Researcher: The target is dynein axonemal light chain 1 from Pancrustacea.

Its sequence is: MARSTSIKEALKRWQEEHDGRDPVEAADIQLQFRWPPIEKMDGTLGTLVNCQKLSLSSNMIEKIAGLNGMKNLRILALGRNYIKSLSGIEVVGETLEELWISYNLIDKLKGVESLR

The starting minibinder is: MPFRPIGELELATGLRIRLYASPRDLLLRVTRIDEPGRILVPIRQRRSPRIVERLKEEIIEIGRENPNARVRIR

Computed backbone of the complex, before any changes:
């Protein structure tokens, strides 16, 4: 029995909820409040090359990861998770305009320098 | 409850990081100096003395690693 929802499973459910739409073509992907919660960001996110807005808020994520390949990402919402460090945002620093990460455990800011 | 400034970092690249604290919460904002109304990273969290001290240390360290940075701790 799964203790968490993987990114792959979350996107499969997203596709089912959106009339079979391919998530790779989507500009806005909302994956907040998944049940079971998402615990890990992984490289499957990098396939979302057209995504401009991604929400993973209200899950149980501990580390920012998997964003390499998201060449159009402008808004990333990670509120209400268990993240301690901004490390991992560097790969999207050139395109990222807003990072919403309140109600986490942030005590390390490495990566913040990449933001434009 | 009012937030009071407790730390600031400005990078030569134009990035500004400000830390504020109230009795209950920590607020951190990342902006560009030339666009102060646009908050790139708004962070609000529960105040923990450990987290507050680690963030102060973090902005000092980032300031040391970046030429012409300006750091203020209160």
């Amino acid at each position: 029995m799964a203790r968490s929802t993987s990114i792959k499973e979350a996107l499969k459910r997203w596709q089912e909820e959106h009339d079979g739409r391919d998530p790779v073509e989507a500009a806005d992907i909302q994956l907040q409040f998944r049940w079971p919660p998402i615990e890990k960001m992984d490289g499957t996110l990098g396939t979302l090359v057209n995504c401009q807005k991604l929400s993973l808020s209200s899950n149980m994520i501990e580390k920012i990861a998997g964003l390499n390949g998201m060449k159009n990402l402008r808004i990333l919402a990670l509120g209400r998770n268990y993240i301690k460090s901004l490390s991992g945002i560097e790969v999207v620093g050139e395109t990222l305009e807003e990072l919403w990460i309140s109600y986490n455990l942030i005590d390390k800011l490495k990566g913040v320098e990449s933001l434009r | 409850m009012p937030f009071r400034p407790i730390g600031e970092l400005e990078l030569a690249t134009g990035l500004r990081i400000r830390l504020y604290a109230s009795p209950r919460d920590l607020l951190l904002r990342v902006t560009r100096i030339d666009e102060p109304g646009r908050i790139l990273v708004p962070i609000r969290q529960r105040r923990s003395p450990r987290i507050v001290e680690r963030l102060k240390e973090e902005i000092i360290e980032i300031g040391r690693e970046n030429p012409n940075a300006r750091v203020r701790i209160r």

Modeller: All structures and binding outcomes here are computed predictions, and none comes from an experiment.

Researcher: What happens with Pro42Val and Arg44Val, in the binder's fourth strand?

Modeller: The pair is expected to enhance affinity. Both positions keep their backbone hydrogen bonds, to target Ser102 from 42 and to Ser102 and Tyr103 from 44. Val44 adds packing on Tyr103, while Val42 loses proline's contact with target Trp100. Valine favors an extended backbone and, unlike proline, has an amide hydrogen, so it may suit this strand pairing. Both mutations are carried forward.

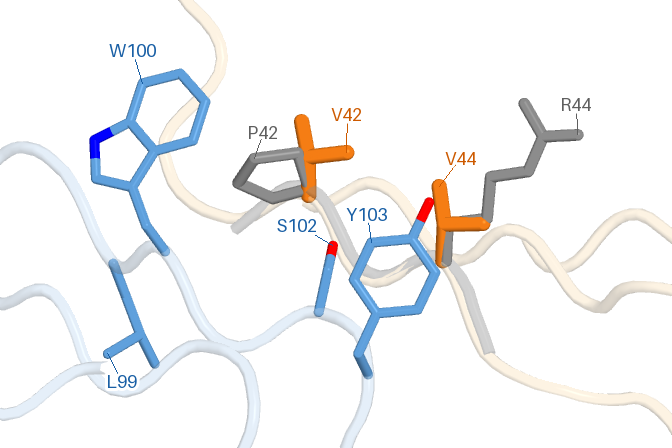
Pro42Val and Arg44Val beside target Trp100, Ser102 and Tyr103, with old side chains gray, new ones orange and target residues blue. Throughout, dashed lines are the polar contacts of just the one model drawn; the description keeps to bonds found in a majority of the models.

Researcher: What about Leu40Gln and Val41Ala, in the same strand?

Modeller: This variant is predicted to bind more weakly than the best design so far. Gln40 keeps the backbone bond to target Leu99 but no longer packs on Glu97. Ala41 scarcely reaches Leu99, which valine rested against. Losing nonpolar contact beside the paired backbones is a plausible cost.

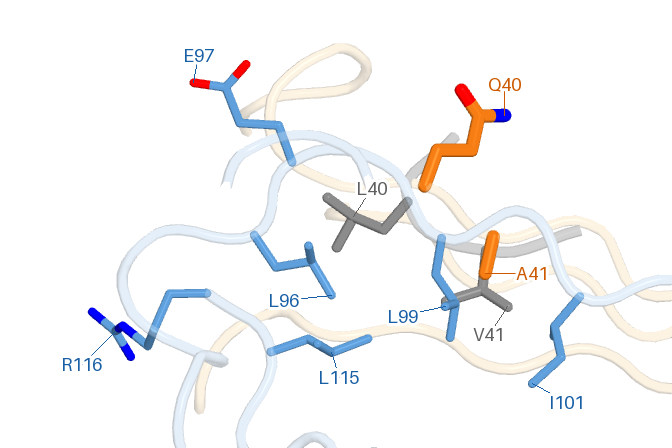
Leu40Gln and Val41Ala with target Glu97, Leu99 and Leu115.

Researcher: And Leu40Tyr with Glu58Asp, in the binder's helix?

Modeller: Together they are expected to reduce affinity sharply. Tyr40 extends leucine's contact with target Glu97 to Leu115 and Arg116. The shorter Asp58 adds a bond to the target's Lys110 backbone but stops packing on Leu109. That lost packing may matter, though the contacts alone hardly explain so large a drop.

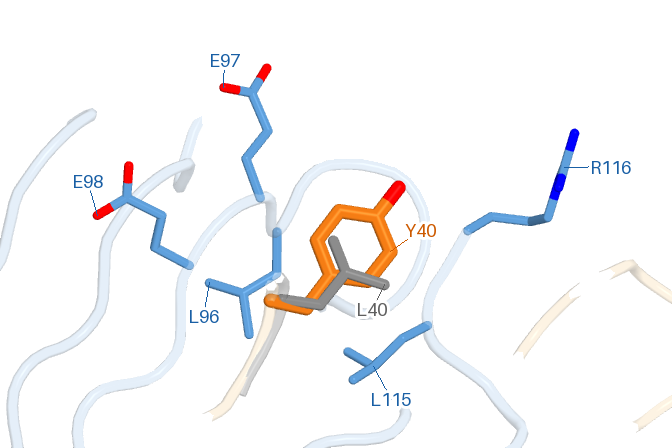
Leu40Tyr near target Glu97, Leu115 and Arg116.

Researcher: How do Val41Tyr and Ile59Tyr fare?

Modeller: Much weaker binding is predicted, with no reliable placement of the binder. Val41 sat against target Leu99, and Ile59, in the helix, only grazed Leu109. There may be too little room for an aromatic ring at one or both sites.

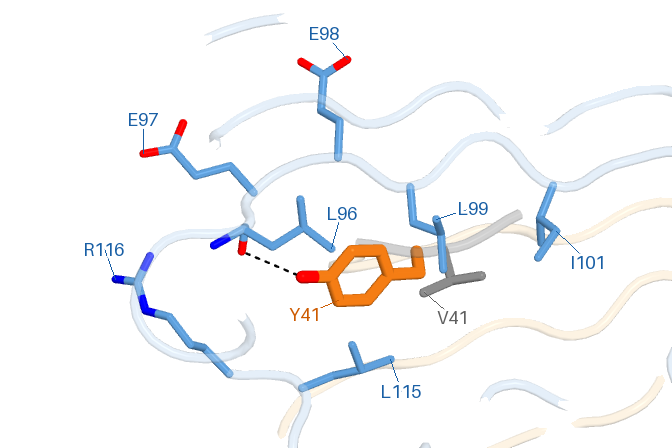
Val41Tyr among target Leu99, Ile101 and Leu115.

Researcher: What do Val42His and Ile59Asp do?

Modeller: They are expected to reduce affinity greatly, and the binding arrangement is again uncertain. Val42 made a backbone bond to target Ser102, and histidine may support that strand less well. Aspartate would put a charge near the target's nonpolar Leu109, and it is also a poor helix former. Either could be responsible.

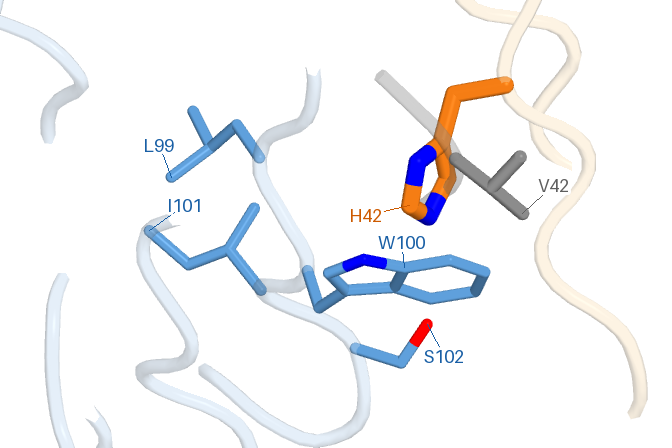
Val42His, overlaid on the earlier design's pose, near target Trp100 and Ser102.

Researcher: Suppose we take Leu40Glu and Glu58Arg?

Modeller: That variant is predicted to bind far more weakly, without a dependable pose. Leu40 packed on target Glu97, which could repel a glutamate. Glu58 lay against target Lys108 and Leu109, where arginine would bring another positive charge. Both repulsions are inferences from the earlier structure.

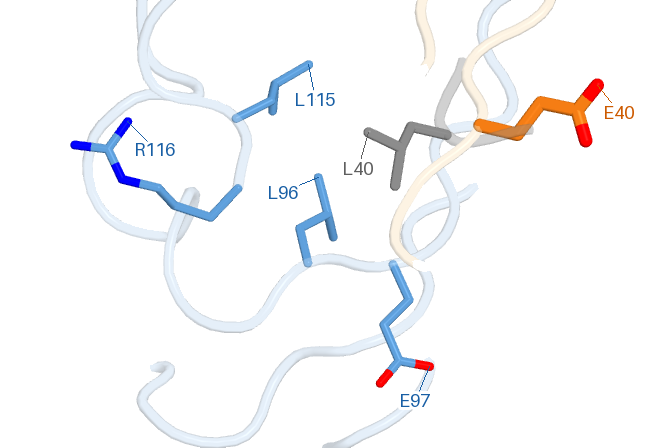
Leu40Glu near target Glu97 and Arg116.

Researcher: What about Leu11Val in the first strand, with Gln45His in the fourth?

Modeller: These are expected to reduce affinity substantially. Val11 loses leucine's contact with target Glu113, and binder Ile51 comes off target Asp107. His45 matches glutamine, packing on target Leu105 and Ile106 and bonding to the Ile106 backbone. Such modest changes leave the size of the loss unexplained.

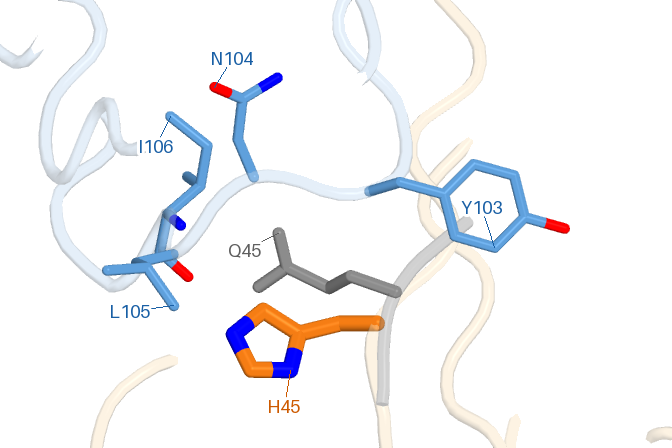
Gln45His beside target Leu105 and Ile106.

Researcher: And Arg38Lys, in a loop, with Val44Leu?

Modeller: Predicted affinity is essentially unchanged, so neither is kept. Lys38 gives up arginine's faint contacts with target Glu97 and Arg116. Leu44 preserves valine's backbone bonds and packing on target Tyr103, suggesting some freedom in side-chain shape there.

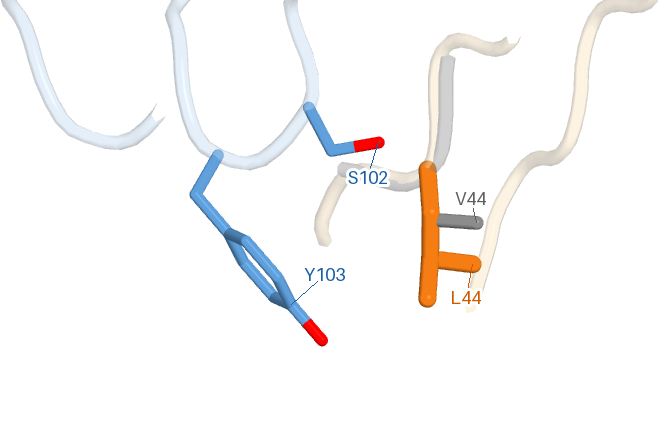
Val44Leu beside target Ser102 and Tyr103.

Researcher: How does Val41Leu do with Arg54Lys, in the helix?

Modeller: The variant is predicted to bind more weakly. Leu41 reaches target Leu115 as well as Leu99, but binder Leu40 loses its backbone bond to Leu99 and its packing on Glu97. The longer side chain may push the strands apart. Lys54 still packs on target Asp107 and avoids arginine's close approach to Lys108.

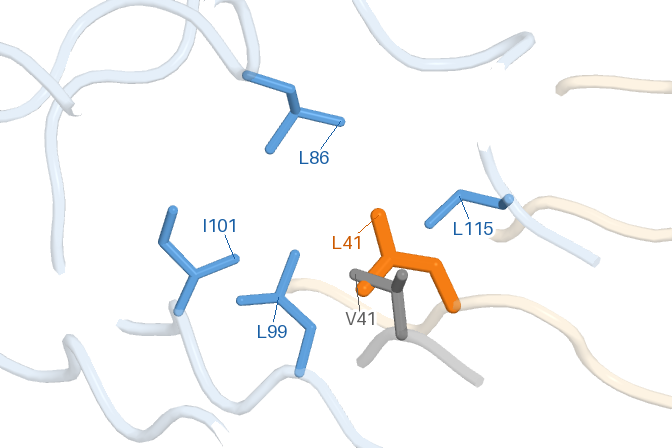
Val41Leu among target Leu99, Ile101 and Leu115.

Researcher: What comes of Arg54Ala and Glu61Arg, both in the helix?

Modeller: Tighter binding is predicted. Ala54 still packs on target Asp107, without placing a positive charge beside Lys108. Arg61 brushes target Lys110, where glutamate had no stable contact. Relief of repulsion at 54 could help, but Lys54 also avoided that approach in a variant that lost ground, so the cause is unsettled. Both mutations join the best design so far.

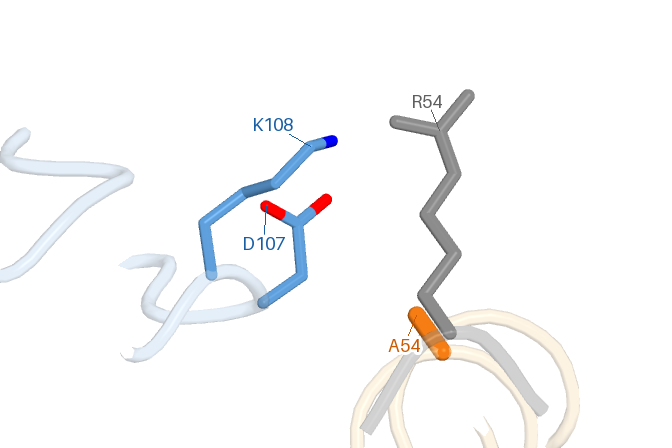
Arg54Ala beside target Asp107 and Lys108.

Researcher: What if Leu40Tyr comes with Arg38Gln?

Modeller: The combination is expected to reduce affinity markedly. In the current design, Arg38 bonds to the target's Arg116 backbone, and Gln38 loses that link. Tyr40 makes its own bond there and retains leucine's packing on target Glu97, Leu115 and Arg116. Tyrosine has now accompanied two large drops, which casts suspicion on it, although its contacts show no obvious fault.

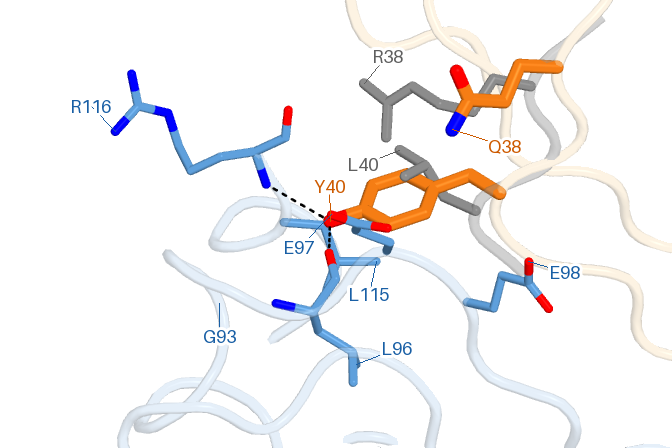
Leu40Tyr and Arg38Gln near target Glu97, Leu115 and Arg116.

Researcher: And Leu11Arg with Glu58His?

Modeller: This variant is predicted to bind much more weakly, and its position on the target is unresolved. Leu11 packed on target Glu113. Glu58 packed on target Lys108 and Leu109 and bonded to the Leu109 backbone. Histidine lacks the flexible reach and negative charge that seem to suit that site, though Arg11 could also contribute.

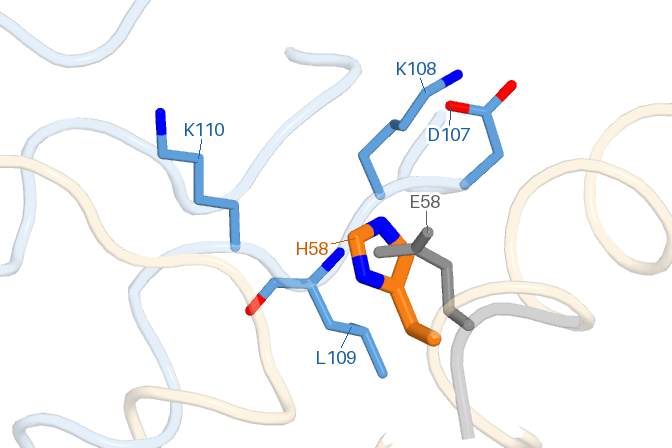
Glu58His, overlaid on the earlier design's pose, near target Lys108 and Leu109.

Researcher: What about two loop mutations, Ser48Thr and Asn66His?

Modeller: They are expected to leave affinity about the same, and are not kept. Neither residue at 48 holds a contact with the target. His66 packs on target Glu113, which asparagine only skimmed, but binder Leu11 loses that same partner and binder Ile62 leaves target Leu109. The changes may offset each other.

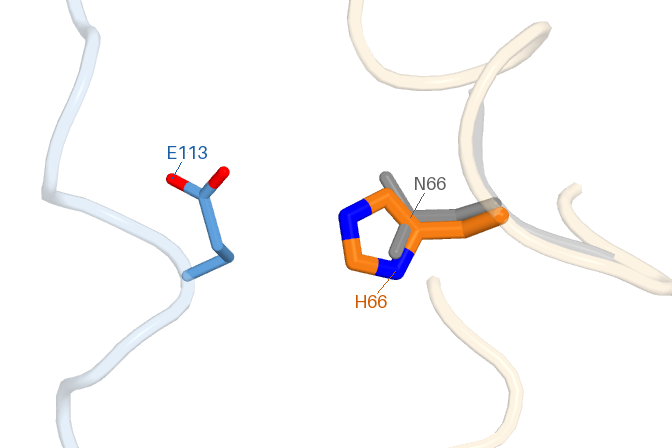
Asn66His beside target Glu113.

Researcher: How do Leu11Ile and Val44Ile compare?

Modeller: The prediction shows no real change in affinity, so the best design so far stands. Ile44 reproduces valine's backbone bonds and packing on target Tyr103. Ile11 makes less contact with target Glu113 than leucine did, while binder Asn66 gains a hydrogen bond to it.

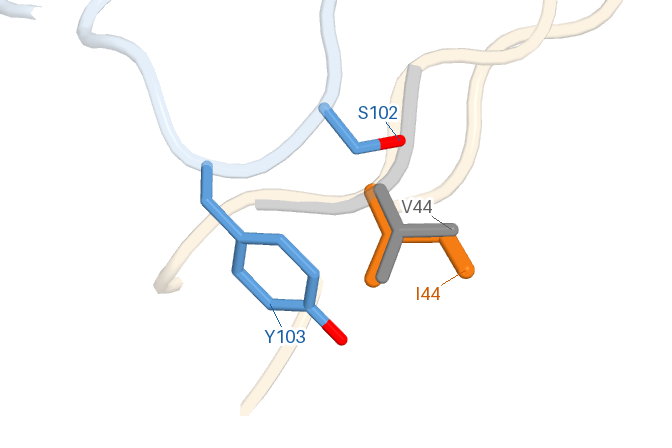
Val44Ile beside target Ser102 and Tyr103.

Researcher: And Val44Met with Glu58Phe?

Modeller: The pair is expected to reduce affinity severely. Met44 keeps the backbone bonds but loses packing on target Tyr103. Phe58 still touches target Leu109, yet loses the Lys108 contact and cannot make glutamate's side-chain hydrogen bond. Nonpolar bulk seems a poor substitute here, though both positions give something up.

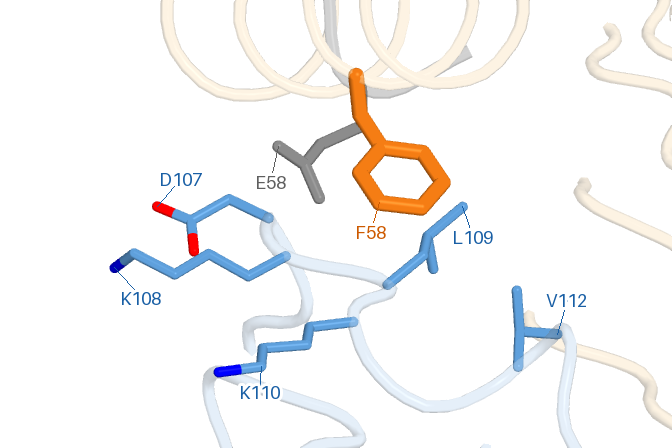
Glu58Phe near target Lys108, Leu109 and Lys110.

Researcher: What do Leu40Ile and Ile43Gly do to the fourth strand?

Modeller: This variant is predicted to bind more tightly. Ile40 keeps the backbone bond to target Leu99 and the packing on Leu115, but leaves Glu97 and Arg116. Gly43 gives up isoleucine's packing on target Ile101 and Ile106, and binder Leu55 now packs on Ile106. Removing bulk may let the helix settle closer, and isoleucine suits a strand, but the mostly lost contacts do not themselves explain the gain. Both mutations are carried forward.

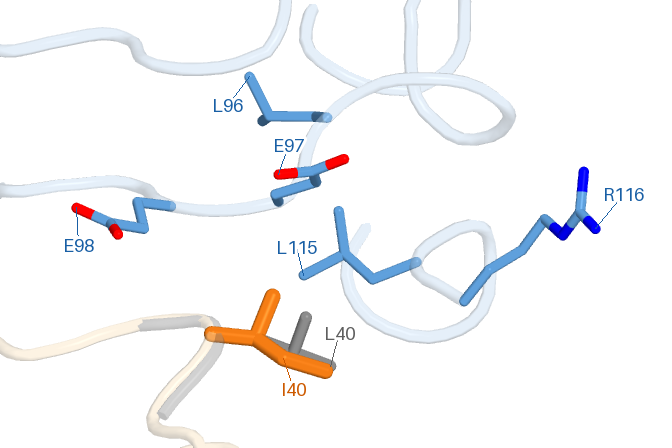
Leu40Ile near target Glu97, Leu115 and Arg116.

Researcher: What about Leu11Arg with Arg61Glu?

Modeller: Far weaker binding is predicted, and the binder shifts on the target. Arg11 loses leucine's contact with target Glu113 despite their opposite charges, and Glu61 loses the light touch on Lys110. Binder Leu15 also comes off target Leu115. Since earlier designs tolerated Glu61, Arg11 is the likelier cause, though it is never tested alone.

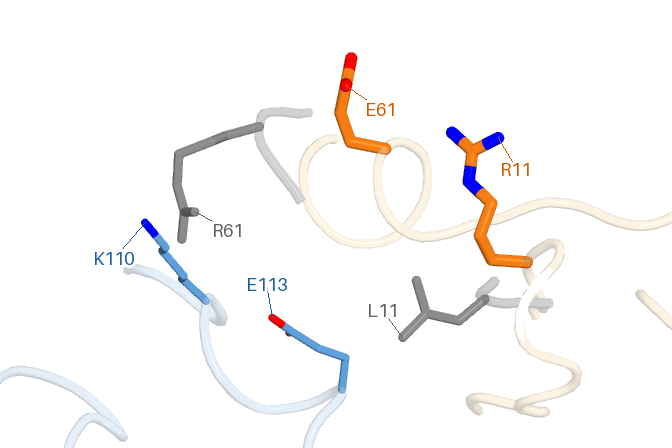
Leu11Arg and Arg61Glu with target Lys110 and Glu113.

Researcher: And Asp25Glu in the third strand, with Asn68Gly in a loop?

Modeller: These are expected to make little difference to affinity, and are not kept. Neither position has a lasting target contact before or after, which probably explains the tolerance.

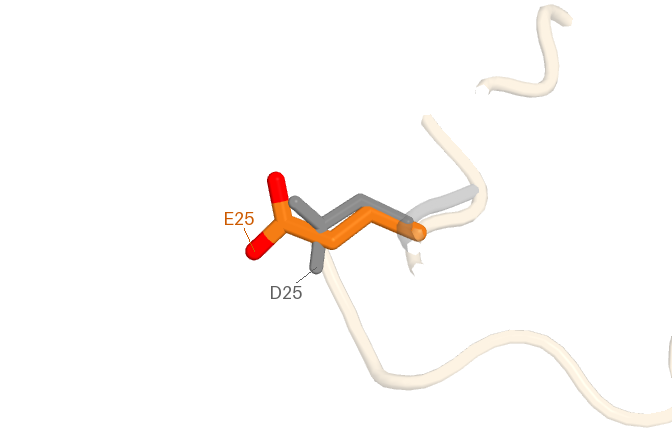
Asp25Glu, with no target residue close enough to show.

Researcher: Which design is best overall?

Modeller: The one carrying Leu40Ile, Pro42Val, Ile43Gly, Arg44Val, Arg54Ala and Glu61Arg. It is predicted to bind far more tightly than the start, with a confidently modelled interface.

Its sequence is: MPFRPIGELELATGLRIRLYASPRDLLLRVTRIDEPGRIIVVGVQRRSPRIVEALKEEIIRIGRENPNARVRIR

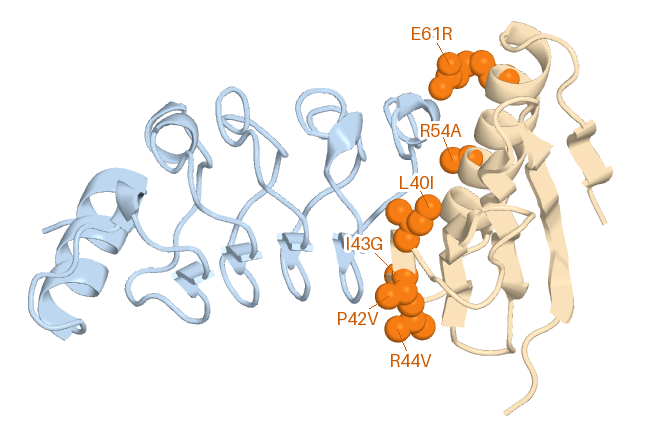
The final complex, with the target pale blue, the binder pale orange and side chains that differ from the start as orange spheres.

Researcher: What does this target want from a binder?

Modeller: The predictions favor a strand at binder positions 40 to 45 that pairs its backbone with the target from Leu99 to Tyr103. They favor isoleucine at 40, valine at 41 and 42, and glycine at 43. Valine, leucine or isoleucine serves at 44, against target Tyr103, while Gln45 bonds to the target's Ile106 backbone.

Beside that strand, binder Leu28, Leu55 and Ile62 cover target Leu109, and binder Leu15, Ile17 and Val30 meet target Leu115 and Val112. In the helix, the predictions favor alanine at 54 together with arginine at 61, and binder Arg50 forms a salt bridge with target Asp107. They also favor keeping Glu58 against target Lys108 and Leu109, since every replacement accompanies a large predicted loss.

They disfavor tyrosine or polar residues at 40, resizing Val41, tyrosine or aspartate at 59, and arginine or valine at 11. All mutations came in pairs, so these preferences are firmest where different pairings agree.